# A minibinder against a tail assembly chaperone

The binder covers a mostly helical surface of its target, a tail assembly chaperone, where charged side chains lie among small and branched nonpolar ones. All structures and binding effects described here come from models, and none is an experimental finding.

Target sequence: MTDKTNTSAFGMEAFFTREKASLGVKLPLYTPAGAKTEHWLRIRGIDSDEFRAAEADARRDAVRVAGIEDLEERRLAIQDAQRSLIATLVIDWSFEQECTHDNVMKFFREAPQIQDAVDKAASRRALFFVNESSDSQPTQNTSSD

Starting binder, 72 residues: SKNLKLSEKASRVVLRAFIKTADNLSGENFLKLLKEDPDYSEVKDEIISAIKKAGAKTSDEIFFFLIQRLAQ

The binder meets this surface with helix 1, the following loop and helix 4. Every edit changes a binder residue in the running best, initially the starting design.

## R16Y + F18I

In helix 1, R16 grazes target E55, while F18 rests against target A62, V65, A66 and I78. What happens with tyrosine and isoleucine in their places?

The pair is predicted to impair binding severely, and no reliable pose emerges. Isoleucine may be too short to span the nonpolar patch under F18, though R16Y could also be responsible.

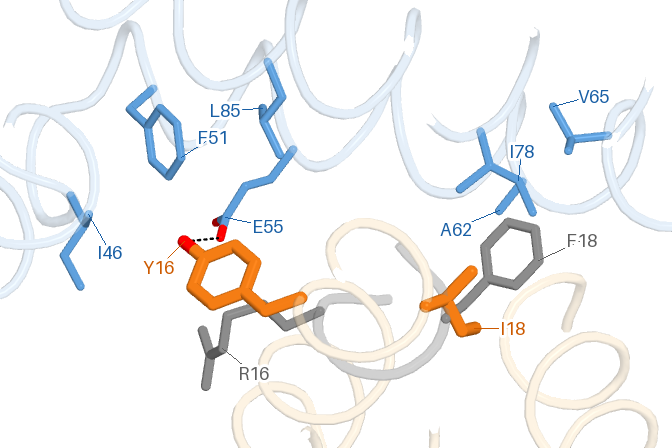
F18I and R16Y near target E55, A62, V65 and I78, with old side chains gray, new ones orange and target residues blue. These views use one predicted model apiece and draw its polar contacts as dashes; the description keeps to bonds found in a majority of the models.

## L6M + I19F

Loop residue L6 has no steady target contact, and I19 in helix 1 touches target Q82. How do methionine and phenylalanine compare?

This variant is predicted to bind much more tightly and becomes the running best. F19 reaches target A81 and L85 as well as Q82, although binder R12 loses its hydrogen bond to the backbone of target I46. M6 stays off the interface, so broader coverage by the ring is the likelier, though unisolated, cause.

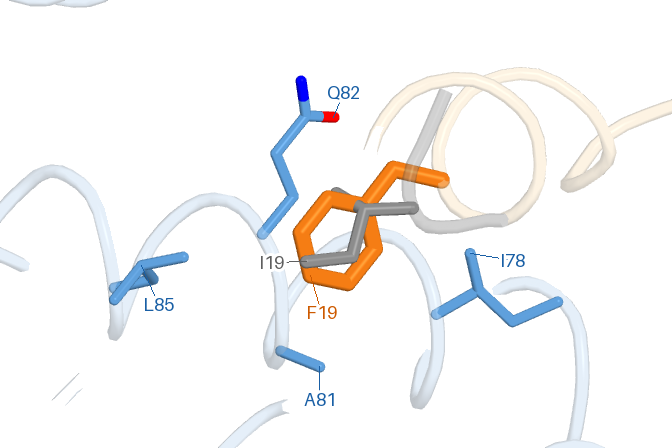
I19F beside target I78, A81, Q82 and L85.

## R12E + L15Y + F19Q + L70Y

R12 forms a salt bridge with target E55, F19 covers target A81, Q82 and L85, and L15 and helix 4's L70 lean on target R59. Does a more polar set suit these sites?

It is far inferior by the score, with no dependable placement. Glutamate may repel E55, and glutamine gives up nonpolar surface, but the edits cannot be judged separately.

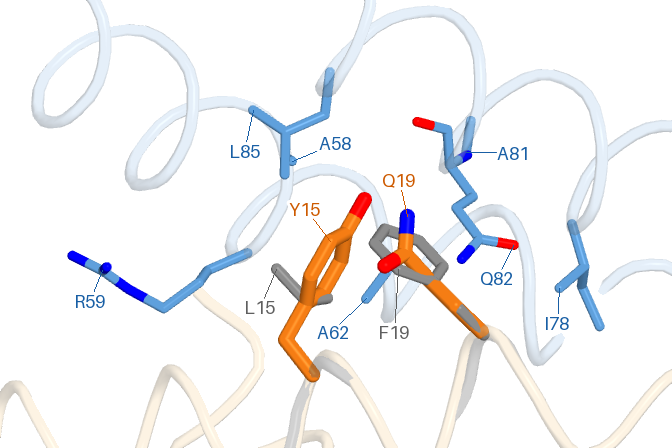
L15Y and F19Q, laid onto the earlier pose, near target R59, A81, Q82 and L85.

## E8A + L15D + F18M + D23E

In helix 1, E8 pairs with target R52, L15 contacts target R59, and F18 covers the patch around target A62. Loop residue D23 brushes target R75 and Q79. What should these edits do together?

They are expected to hurt badly, leaving the pose uncertain. Losing a salt bridge and a ring while putting charge at a nonpolar contact could each contribute.

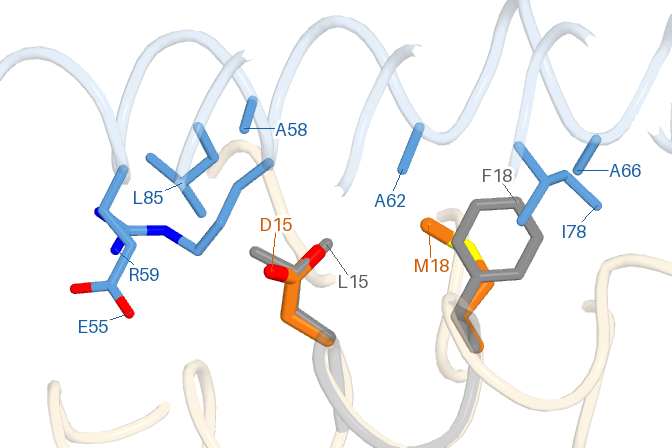
F18M and L15D, laid onto the earlier pose, near target R59, A62, A66 and I78.

## S11D + A22S

S11 in helix 1 touches target R59, and A22 in the loop touches target R75 and I78. How do an acid and a hydroxyl fare beside these arginines?

Much weaker binding is predicted. Both new residues keep the old partners, and D11 forms no salt bridge with R59. The contacts explain little, though polar groups may be losing water without compensation.

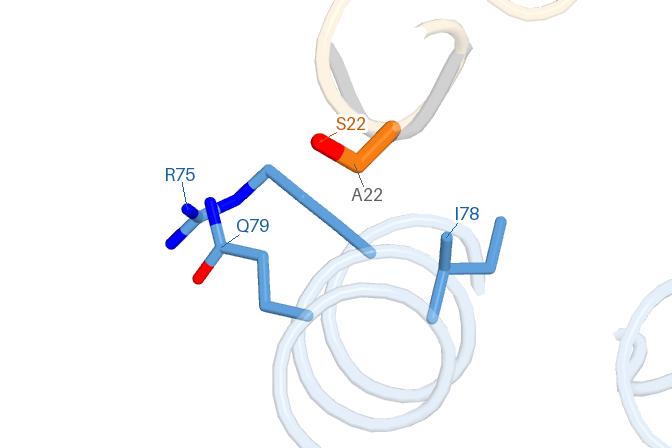
A22S beside target R75, I78 and Q79.

## E8D + T21A + R69L + L70F

E8 bridges to target R52 but lies near the like-charged target E55. T21 in helix 1 skims target I78. In helix 4, R69 has no lasting target contact and L70 meets target R59. Which way does this combination go?

It is predicted to improve binding, and all its edits pass into the running best. D8 keeps the salt bridge without crowding E55. F70 touches R59 and target A62, with a backbone hydrogen bond to R59, while A21 and L69 make no steady contact. Binder R12 regains its bond to target I46, and binder L25 and F63 reach target A66. Reduced repulsion and fuller packing may both contribute.

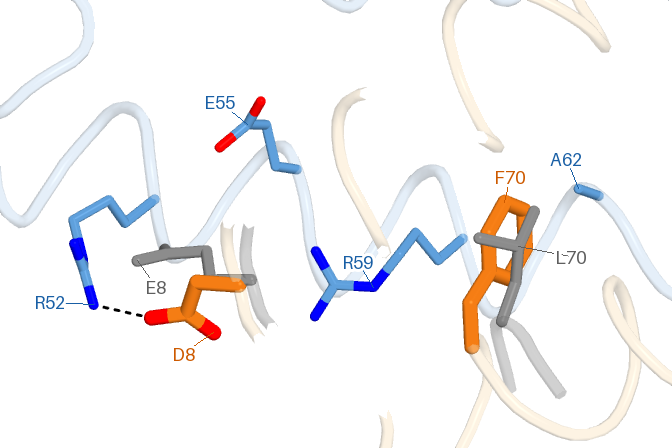
L70F and E8D with target R52, E55, R59 and A62.

## S11W + F19H + D23Y + F70E

S11 and F70 both contact target R59, F19 lies against target A81, Q82 and L85, and D23 grazes target R75. What follows from redistributing rings and charge?

The variant scores as far inferior and has no trustworthy pose. Tryptophan may crowd position 11, while histidine and glutamate are polar substitutes for phenylalanine.

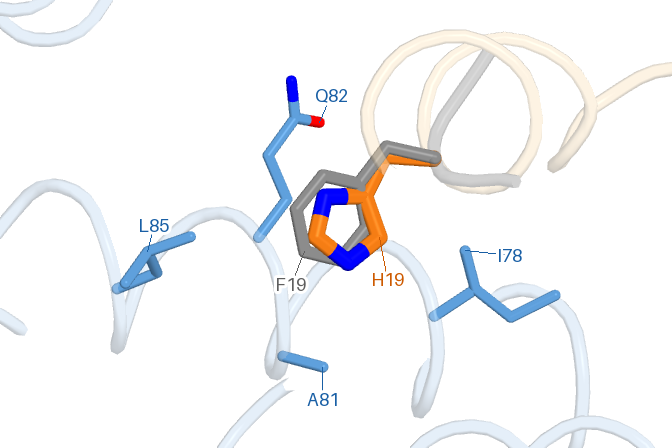
F19H near target I78, A81, Q82 and L85.

## S11Y + L15W

S11 and L15, a helical turn apart, both touch target R59. What is the effect of large aromatics here?

A large loss of binding is predicted, and the model cannot place the binder confidently. Helix 1 may sit too close to the target to admit both rings.

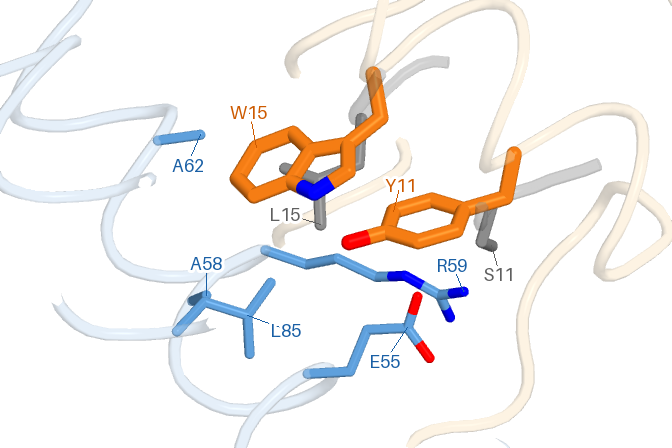
L15W and S11Y near target E55, A58, R59 and A62.

## F63L + F64K + F70L + A71G

In helix 4, F63 touches target A66 and F64 grazes it. F70 contacts target R59 and A62, and A71 meets target R60. Do these replacements change the picture?

Predicted binding is about the same, so the running best stays. L63 and K64 have no steady target contact, L70 keeps R59, and G71 just reaches target V63. Binder L15, F19 and L25 each lose some packing, perhaps offset by a new salt bridge from binder D23 to target R75. These helix 4 rings appear dispensable.

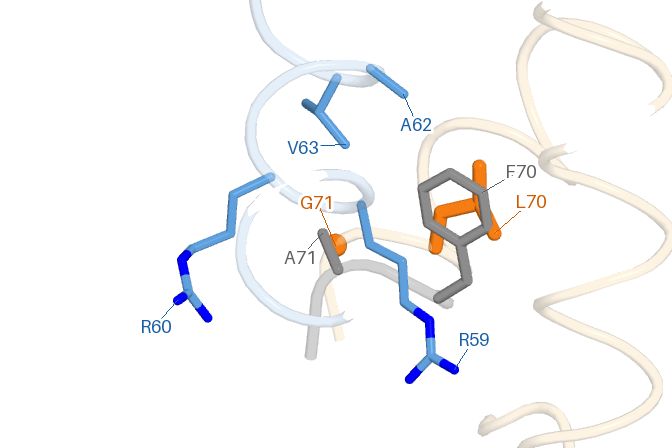
F70L and A71G with target R59, R60, A62 and V63.

## R12A + L15V + L25F + F70L

R12 bonds to target E55 and the backbone of target I46. L15 and F70 contact target R59, and loop residue L25 touches target A66 and R74. How does an all-nonpolar set compare?

It is expected to hurt greatly, and no convincing pose results. Since F70L was tolerated in the previous variant, suspicion falls on the other edits, notably the loss of R12's polar bonds.

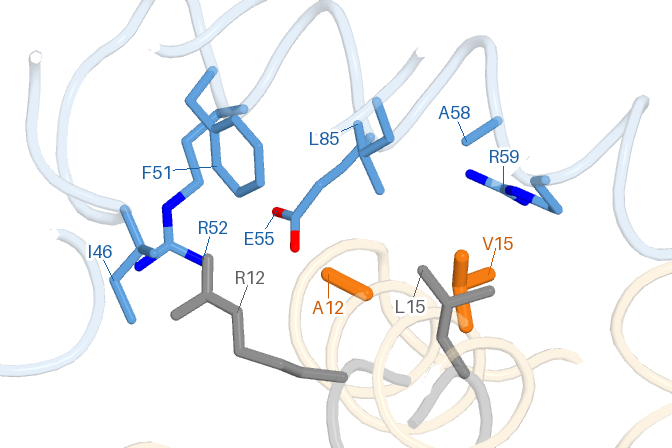
R12A and L15V near target I46, E55, A58 and R59.

## V14I + A21T + A22P + F70L

V14 and A21 in helix 1 have no steady target partners, A22 touches target I78, and F70 meets target R59 and A62. What comes of these substitutions?

The variant is predicted to bind far more weakly. I14, T21 and P22 make no steady contact, and L70 keeps only R59. Binder L15, L25 and Q68 lose contacts, despite new salt bridges from binder D8 and D23 to target R59 and R75. Proline may distort the start of the loop.

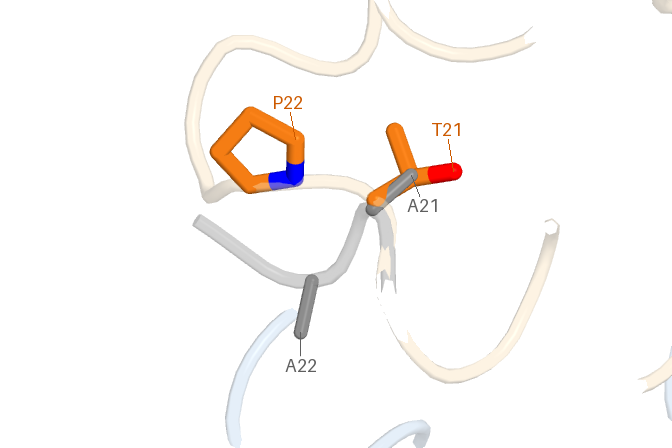
A22P and A21T, with the old binder laid onto the new pose and no target residue close enough to draw.

## F63M + F70L

F63 rests on target A66, and F70 on target R59 and A62. What happens when both rings become aliphatic?

The score hardly distinguishes this variant from the running best, which is retained. M63 leaves the interface and L70 holds R59, while binder I67 picks up A66 and binder D8 bridges to R59. Leucine again seems adequate at 70, so L70F alone may not explain the earlier gain.

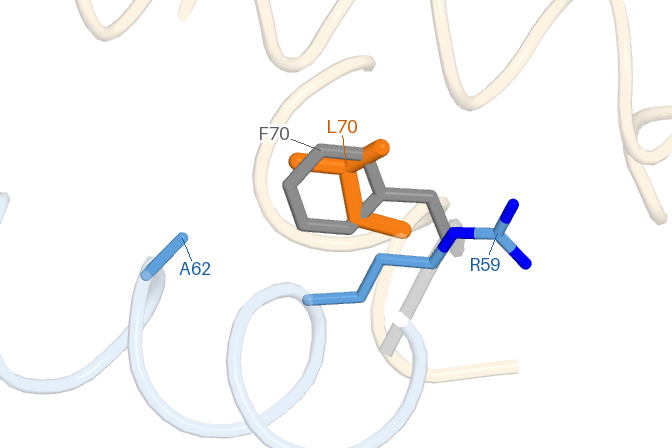
F70L beside target R59 and A62.

## L15V + F19I + A22D + F70H

L15 and F70 touch target R59, F19 covers target A81, Q82 and L85, and A22 meets target I78. How do smaller or more polar residues fare?

They are predicted to impair binding sharply, with no credible pose. F19I restores the shorter starting residue, and aspartate may be a poor neighbor for I78, but neither is tested alone.

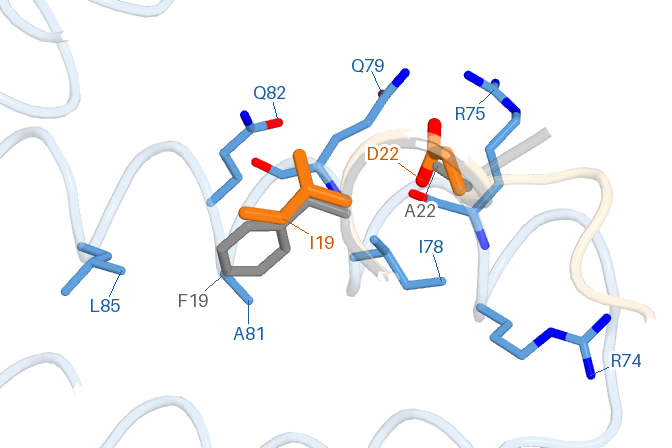
F19I and A22D, laid onto the earlier pose, near target I78, A81, Q82 and L85.

## D8S + D23G + L25A + F70Y

D8 pairs with target R52, D23 grazes target R75, L25 touches target A66 and R74, and F70 lies on target R59 and A62. What does trimming side chains while adding a hydroxyl at 70 do?

Predicted binding is much weaker, and the pose shifts. S8 loses R52, G23 still grazes R75, and Y70 keeps only its packing with R59. A25 meets R74 and R75, with a backbone hydrogen bond to R74, and binder D60 bridges to R74. These gains apparently cannot offset the losses, which include binder S11's contact with R59 and R12's with target I46.

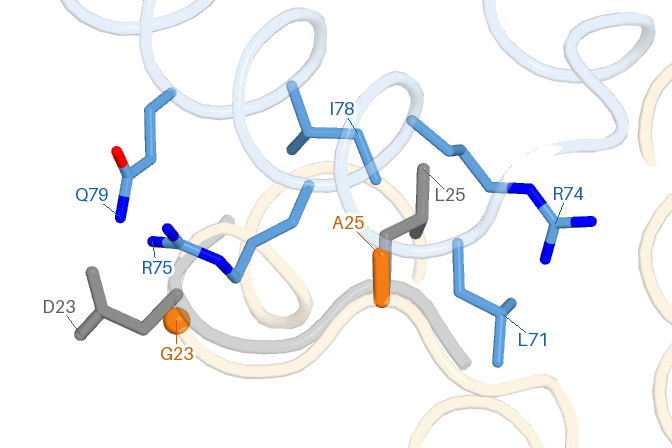
L25A and D23G, with the old binder laid onto the new pose, near target R74, R75 and I78.

## F70Y + A71V

F70 contacts target R59 and A62, and A71 contacts target R60. How do slightly larger side chains compare?

The pair is far inferior by the score, and its placement is unreliable. The hydroxyl or the branched valine may crowd the target helix. Every variant with Y70 has fared poorly, though always alongside other edits.

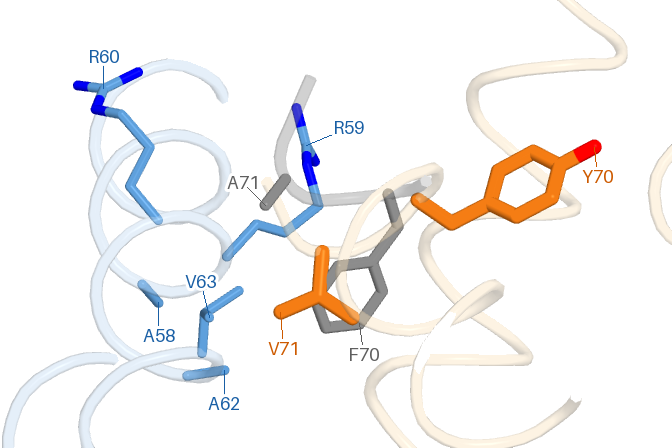
A71V and F70Y near target R59, R60, A62 and V63.

## R12Y + L25M

R12 bonds to target E55 and I46 but sits near the like-charged target R125. L25 touches target A66 and R74. What do tyrosine and methionine bring?

The variant is predicted to bind much more weakly. Yet Y12 lies against target I46, F51, E55 and L85, with a backbone hydrogen bond to E55 and a hydrogen bond to target D119. M25 keeps R74 and trades A66 for target I78. The added packing may not replace arginine's salt bridge and bond to I46, although L25M could share responsibility.

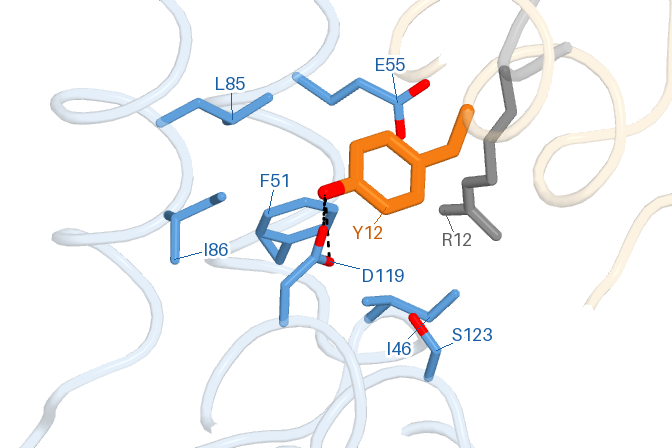
R12Y among target I46, F51, E55, L85 and D119.

## The overall best

The best design carries L6M + E8D + I19F + T21A + R69L + L70F. It is predicted to bind far more tightly than the start, with a confidently modelled interface.

Final binder: SKNLKMSDKASRVVLRAFFKAADNLSGENFLKLLKEDPDYSEVKDEIISAIKKAGAKTSDEIFFFLIQLFAQ

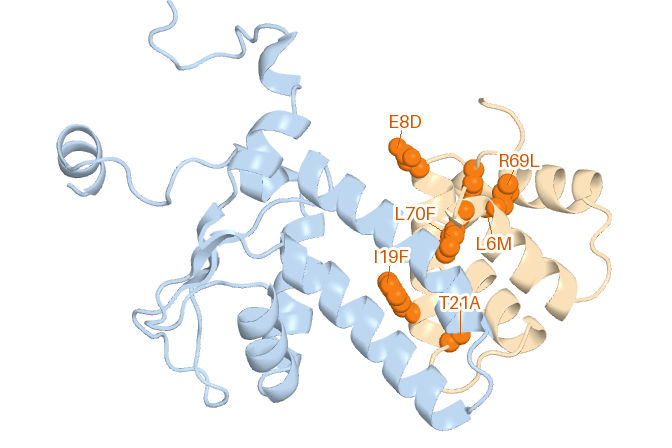
The final complex, with the target pale blue, the binder pale orange and side chains that differ from the start as orange spheres.

## What this target wants

Because edits always came in groups, preferences at single positions are inferences. The predictions favor a binder whose helix 1 carries the interface: an acid at 8 for target R52, arginine at 12 for target E55 and the I46 backbone, and serine at 11 and leucine at 15 against target R59. They favor phenylalanine at 18 over target A62, V65, A66 and I78, and at 19 over target A81, Q82 and L85.

In the binder's loop, they favor alanine at 22 and leucine at 25. Helix 4 looks more forgiving, accepting phenylalanine or leucine at 70, a small residue at 71 and the loss of rings at 63 and 64.

The predictions argue against bulk or charge at binder positions 11 and 15, replacing R12, F18 or F19, polar residues or proline at 22, and polar side chains, including tyrosine, at 70.